# Reading a minibinder interface, replacement by replacement

The starting design is a helical minibinder of 89 residues that lays its first helix against the target, an Activator of Hsp90 ATPase homologue 1/2-like C-terminal domain-containing protein from Pseudomonadota.

Target sequence: MNLQILHDTISINKTIKAPVEHVFSAWADPKARSIWGAPSEDVTIEFLESNFRVGGVDVHRCGRKSNLRFLVETRYYDISRPNRLLFTERVETDDEQLSLSTVTVEIEDFGKLVELNVTVQIVSLVGSEMIEGTRKGWEKAIAQLGEFVESPEREIS

Starting design: NDNFTDLELAYLDFALINGAVDPNVLELTARYFERFLRRHGGRADPDLVRRARAIVAIARRKLAAGEPLTEEEARELGRVFRAVYQAEQ

Predicted structure:
Amino acid sequence: MNLQILHDTISINKTIKAPVEHVFSAWADPKARSIWGAPSEDVTIEFLESNFRVGGVDVHRCGRKSNLRFLVETRYYDISRPNRLLFTERVETDDEQLSLSTVTVEIEDFGKLVELNVTVQIVSLVGSEMIEGTRKGWEKAIAQLGEFVESPEREIS
Amino acid sequence: NDNFTDLELAYLDFALINGAVDPNVLELTARYFERFLRRHGGRADPDLVRRARAIVAIARRKLAAGEPLTEEEARELGRVFRAVYQAEQ
């Protein structure tokens, strides 16, 4: 393979008009993750394992509905409800690793608003396209998270 | 160069499904479709061939002009990529 190992830090800040607990719960629930985390209608996320606890591991597949070619492993190192998550995210395809990231999620409660800060420290094993795809994917996902939690279902309210 | 490894196609696909269509991704994707057209254009699904030719023409014009694809063009690029990839499996 003739590809570069590259590093980057991706930072996303978003103000969300929702209770801090709703924003946090959207991360904790794999059904919610499958909705807001998919960057387009053409992308499907399917969880194979979900263990939302310190030392827990999630495994999901994602990609086009006809071929969920990417396997994503998440390992949780800190869960401080409702304000903070720390986890790693490893992306691979056909048993070859594409990237490994450390992700920090910080949710600051200001009453009627929260400020969400997501920091992704990524190592790409396959050059810059993986980093750009990851950055755009997180930007789209966080925008969708804001929409998801700002439009709560009736049964919640 | 006409050769694409499976891993190169995988990270290209990763960028495309996330909407990261910068000039490098666009150039690589156009080259991939041009290879498909050279190798399979005479016997592949005629609708796929027509769509691949159309989107390559758009990609080459946009690259030359330094202009990004529209959202609709990017979606078509991704759909054609999926179909070309499947046809070569």

Along binder helix 1, Leu7, Tyr11, Phe14 and Ile17 cover a largely nonpolar surface that includes target Leu3, Phe70, Val126 and Met130. Binder Asp13 forms salt bridges with target Arg64 and Arg69, while the following loop and helices 2 and 4 add further contacts.

All structures and binding outcomes here are computed predictions, not measurements. Each design is made from, and compared with, the best so far, called the parent sequence. Replacements are always in the binder, and target residues are labelled as such.

## Ile17Trp

Ile17, in helix 1, rests against target Arg64 and Phe70. With tryptophan here, predicted affinity decreases sharply, and the binder cannot be placed reliably. The indole is probably too bulky for the space.

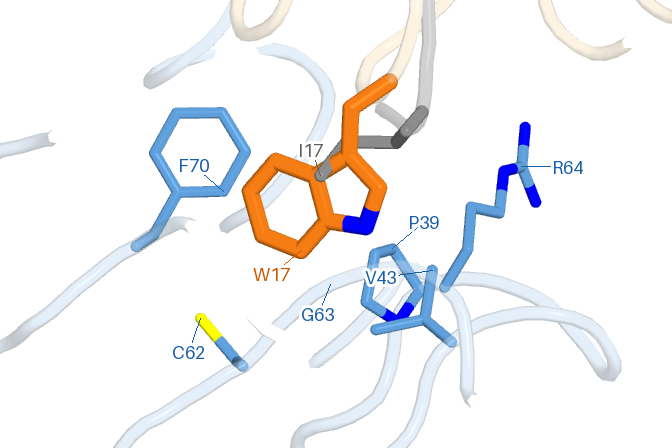
Ile17Trp near target Val43, Arg64 and Phe70, with the old side chain gray, the new one orange and target residues blue. Here and below, any dashes link polar atoms that lie close in one sampled model; the text goes by what most predictions agree on, which may be fewer bonds.

## Tyr85Arg

Tyr85, in helix 4, only grazes target Arg69. Predicted affinity decreases with arginine, and the binding geometry becomes uncertain. Added positive charge may be unwelcome beside the target's arginines.

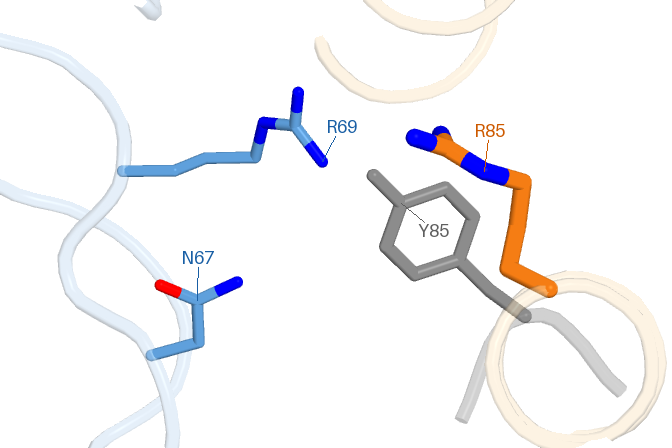
Tyr85Arg beside target Asn67 and Arg69.

## Ala10Asp

Ala10 sets its methyl group against target Thr93 from helix 1. Aspartate brings a decrease in predicted affinity and leaves no dependable model of the complex. Partly burying a charge could be the cost.

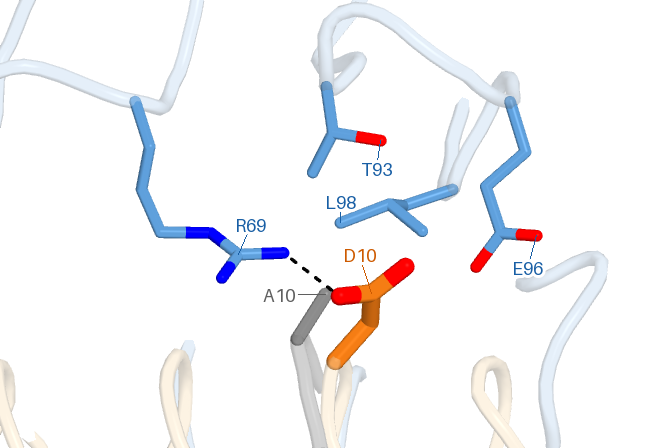
Ala10Asp with target Arg69, Thr93, Glu96 and Leu98.

## Leu7Phe and Ala10Leu

Leu7 contacts target Leu3, Glu96 and Val126, and Ala10, a turn along, meets target Thr93. When both are enlarged, predicted affinity decreases greatly. No trustworthy arrangement emerges; crowding is plausible, but either replacement could be responsible.

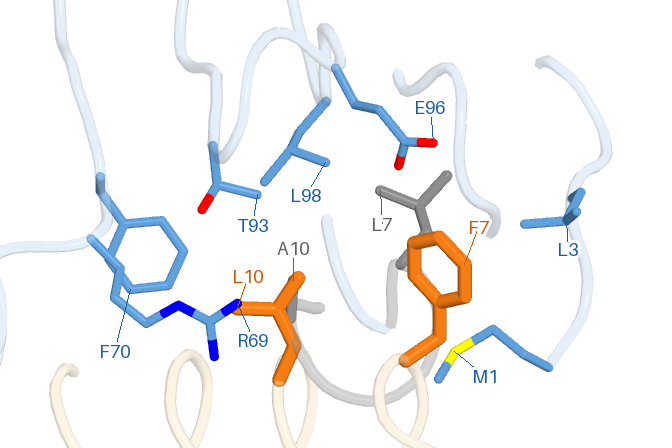
Leu7Phe and Ala10Leu among target Leu3, Thr93, Glu96 and Leu98.

## Gly19Glu

Gly19, in the loop after helix 1, brushes target Lys136 and Lys140. Glutamate leaves predicted affinity essentially unchanged, so glycine stays. Glu19 forms a salt bridge with target Lys140, and Gly78 gains a backbone hydrogen bond to target Arg64. Exposed ion pairs often yield little because water competes for both charges, which may apply here.

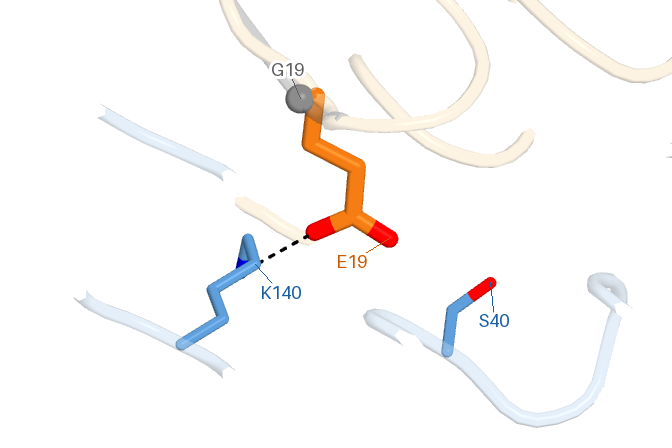
Gly19Glu near target Ser40 and Lys140.

## Phe14Ile

Phe14, midway along the helix 1 interface, lies against target Phe70, Met130, Gly133 and Thr134. A large decrease in predicted affinity follows, with the binder's position unresolved. Isoleucine is also hydrophobic, so the ring's size and flatness probably matter.

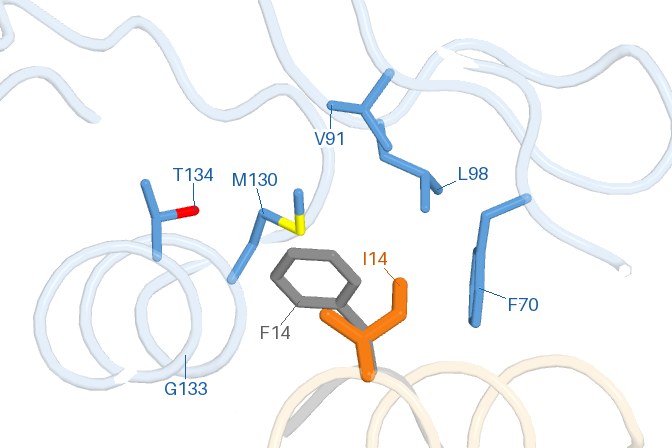
Phe14Ile among target Phe70, Met130, Gly133 and Thr134.

## Ile17Ser

Serine replaces the isoleucine that meets target Arg64 and Phe70. Predicted affinity decreases steeply, and no reliable contacts can be read. Taken with the tryptophan design, this suggests a site suited to a medium-sized nonpolar side chain.

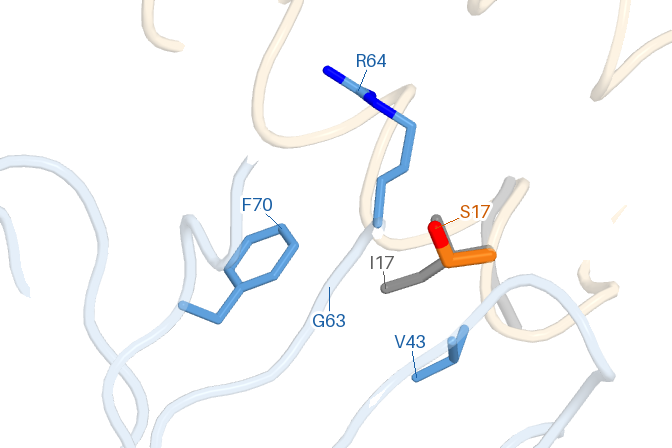
Ile17Ser with target Val43, Arg64 and Phe70.

## Tyr11Phe and Tyr85Arg

Tyr11, in helix 1, touches target Leu3, Val126 and Glu129, while Tyr85 skims target Arg69. For the pair, predicted affinity decreases and the complex is poorly defined. Tyr85Arg does similarly alone, so this says little about losing the Tyr11 hydroxyl.

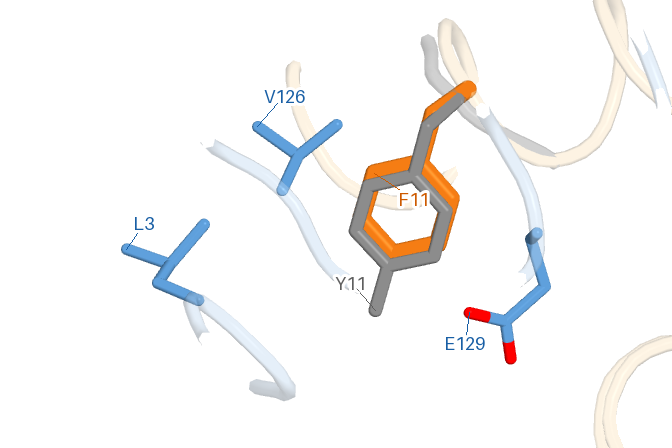
Tyr11Phe beside target Leu3, Val126 and Glu129.

## Arg82Gln

Arg82, in helix 4, lies against target Arg64. With glutamine, predicted affinity increases greatly, and this design becomes the parent sequence.

Gln82 keeps that contact without holding two positive charges together. Gly78 also gains a backbone hydrogen bond to target Arg64, and Arg79 a salt bridge with target Asp42. Relieving the repulsion probably lets helix 4 settle against the target.

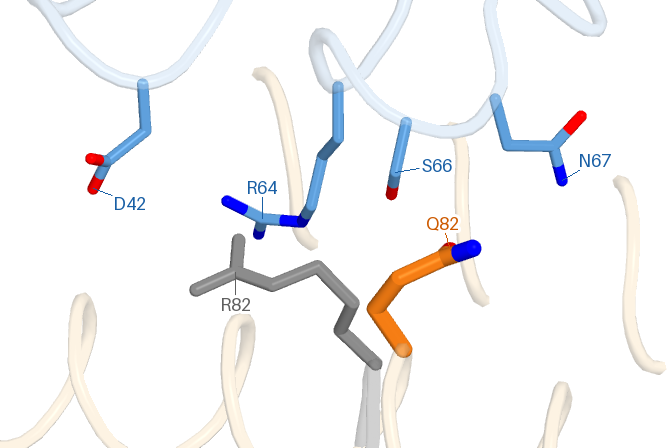
Arg82Gln with target Asp42, Arg64 and Ser66.

## Asp22Thr and Gln82Asp

Loop residue Asp22 has only marginal contact with target Glu132, and Gln82 rests on target Arg64. Predicted affinity increases, and both replacements join the parent sequence.

Thr22 hydrogen-bonds to target Glu129 and nestles against it and target Glu132. Asp82 stays on target Arg64 and adds a hydrogen bond to target Ser66. Elsewhere, Leu7 and Tyr11 reach target Met1, and Gln86 meets target Ser66. Removing an acid near glutamates and adding one near an arginine both make electrostatic sense, but their contributions cannot be separated.

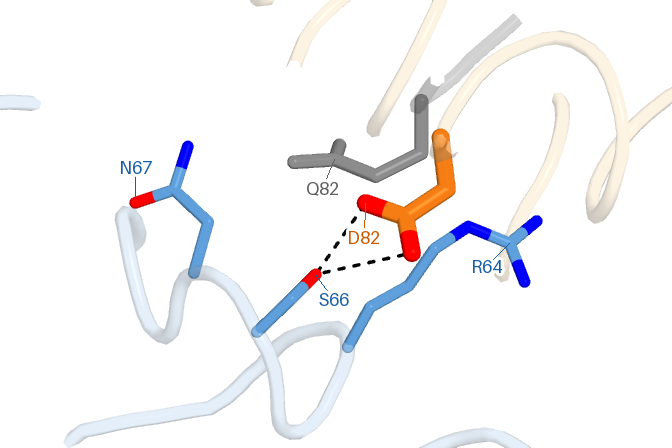
Gln82Asp beside target Arg64, Ser66 and Asn67.

## Leu7Phe and Phe81Trp

Leu7 now contacts target Met1, Glu96 and Val126, while Phe81, in helix 4, hardly reaches target Arg69. This combination decreases predicted affinity.

Phe7 adds target Leu3 and Leu98 to its neighbours, and Trp81 remains peripheral. Ala10 and Tyr85 gain contact with target Arg69, while Gln86 loses target Ser66. These contacts do not readily explain the decrease, and neither design containing Phe7 isolates its effect.

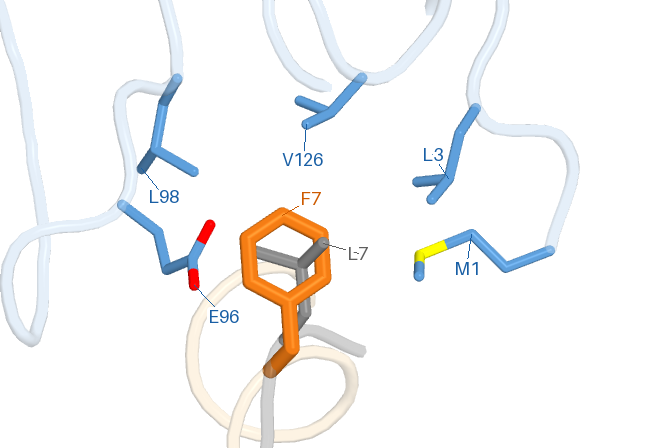
Leu7Phe among target Met1, Leu3, Glu96, Leu98 and Val126.

## Phe14Val

Valine takes the place of the ring lying on target Phe70, Met130, Gly133 and Thr134. The decrease in predicted affinity is large. Val14 no longer reaches target Thr134, and Leu7, Ala20 and Thr22 lose contacts, although Asn18 and Tyr85 gain some. As with isoleucine, a smaller, branched side chain probably underfills the site.

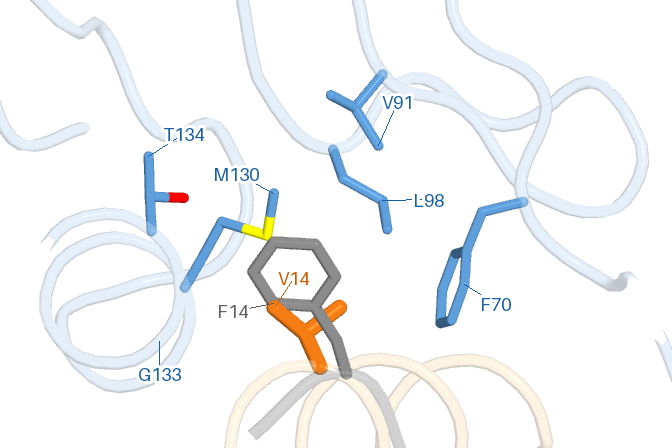
Phe14Val with target Phe70, Met130, Gly133 and Thr134.

## Tyr11Ile

In the parent sequence, Tyr11 sits against target Met1 and Glu129. Isoleucine increases predicted affinity and is carried forward.

Ile11 contacts target Met1 and Val126. Leu12 and Leu28 also meet target Met1 as Leu7 leaves it, and Ala10 gains target Arg69. A compact aliphatic side chain may let this nonpolar patch close more snugly around the target's N-terminus.

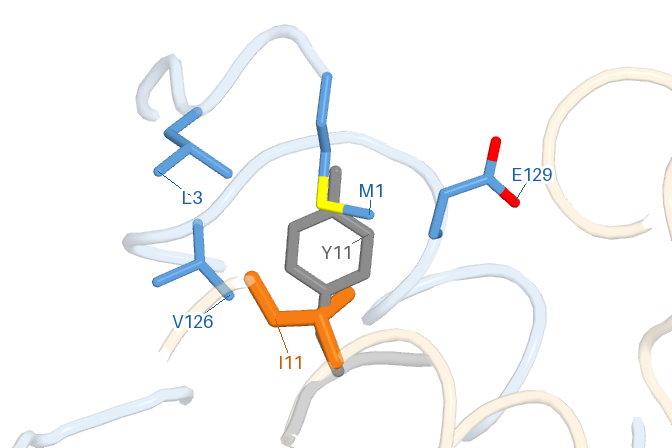
Tyr11Ile near target Met1, Leu3, Val126 and Glu129.

## Ala10Asn and Tyr85Arg

Ala10 now touches target Arg69 and Thr93, and Tyr85 leans on that same arginine. Predicted affinity holds roughly steady, and neither replacement is kept.

Asn10 hydrogen-bonds to target Arg69 and Asp94, but Arg85 brings a like charge near target Arg69. Among other shifts, Thr22 loses its hydrogen bond to target Glu129. The gains and losses may be small, or may cancel.

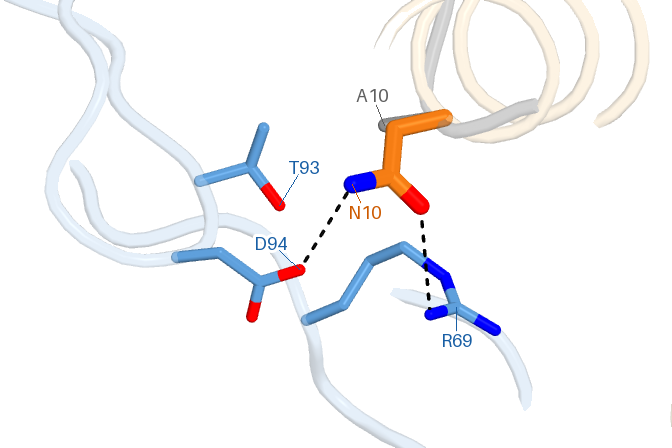
Ala10Asn with target Arg69, Thr93 and Asp94.

## Gly19Leu

Gly19 sits in the loop, just within reach of target Lys136 and Lys140. Leucine makes little difference to predicted affinity and is not retained. It only grazes target Lys136, while Arg75 comes near the like charge of target Lys140. As glutamate also suggests, this position seems to contribute little.

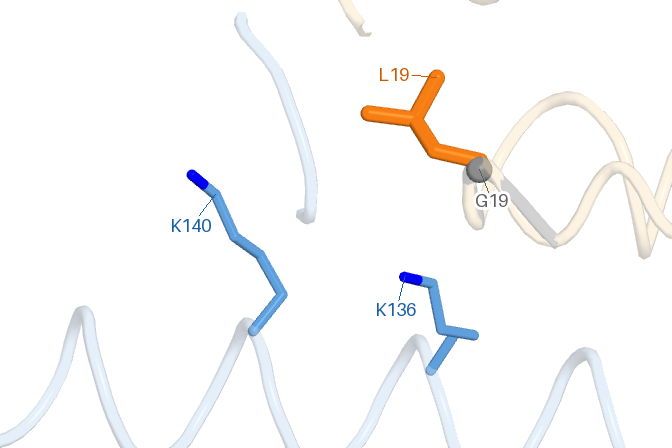
Gly19Leu beside target Lys136 and Lys140.

## Tyr85Arg on the current parent sequence

Tyr85, resting on target Arg69, is now replaced alone. Predicted affinity stays about level, and tyrosine remains.

Arg85 lies against target Arg69 despite their like charges. Leu7 gains contact with target Glu96, while Ala10, Thr22 and Gln86 lose interactions. The same replacement decreases predicted affinity in the starting design, so context matters: perhaps Asp82 offsets a charge that Arg82 compounds.

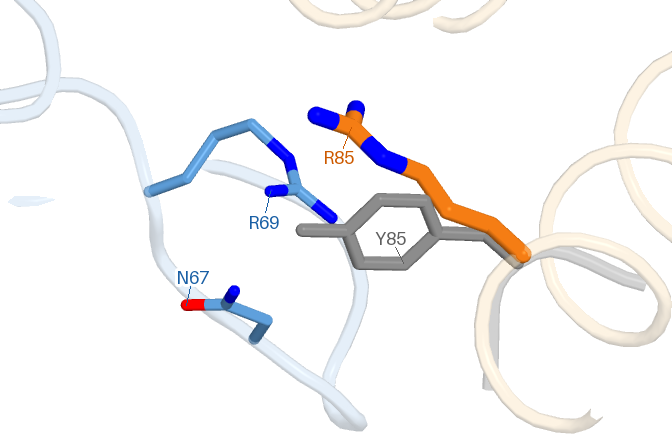
Tyr85Arg near target Asn67 and Arg69.

## Asn24Pro

Asn24, early in helix 2, hydrogen-bonds to target Glu129. With proline, predicted affinity is much the same, and the parent sequence stands. The hydrogen bond gives way to a glancing contact, so it appears dispensable. Proline is also often tolerated in a helix's first turn.

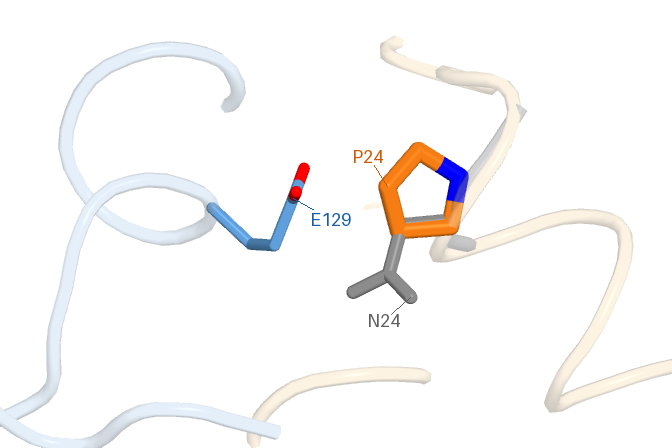
Asn24Pro beside target Glu129.

## The resulting design

The best design of the series carries Tyr11Ile, Asp22Thr and Arg82Asp relative to the start. Its predicted affinity is far higher, and its interface is modelled with confidence.

Final sequence: NDNFTDLELAILDFALINGAVTPNVLELTARYFERFLRRHGGRADPDLVRRARAIVAIARRKLAAGEPLTEEEARELGRVFDAVYQAEQ

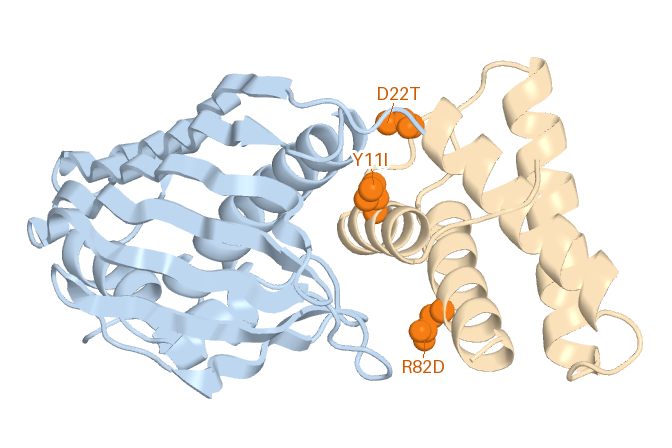
The whole final complex, with the target pale blue, the binder pale orange and the side chains from Tyr11Ile, Asp22Thr and Arg82Asp as orange spheres.

## What this target wants from a binder

The predictions favor a closely fitted nonpolar face on helix 1: phenylalanine at 14 and isoleucine at 17 against target Phe70, and isoleucine over tyrosine at 11, against target Met1 and Val126. Asp13 pairs with target Arg64 and Arg69, though no replacement tests its importance.

Around that face, they favor compatible charge. Position 82, beside target Arg64, does much better with neutral glutamine than with arginine, and aspartate there, together with threonine at 22 near target Glu129, does better still. Positions 19 and 24 tolerate the replacements tried.

The predictions argue against shrinking Phe14, placing a very bulky or small polar residue at 17, putting aspartate at 10, or enlarging 7 together with 10 or 81. They also disfavor positive charge facing the target's arginines, clearly at 82 and, depending on the surrounding sequence, at 85.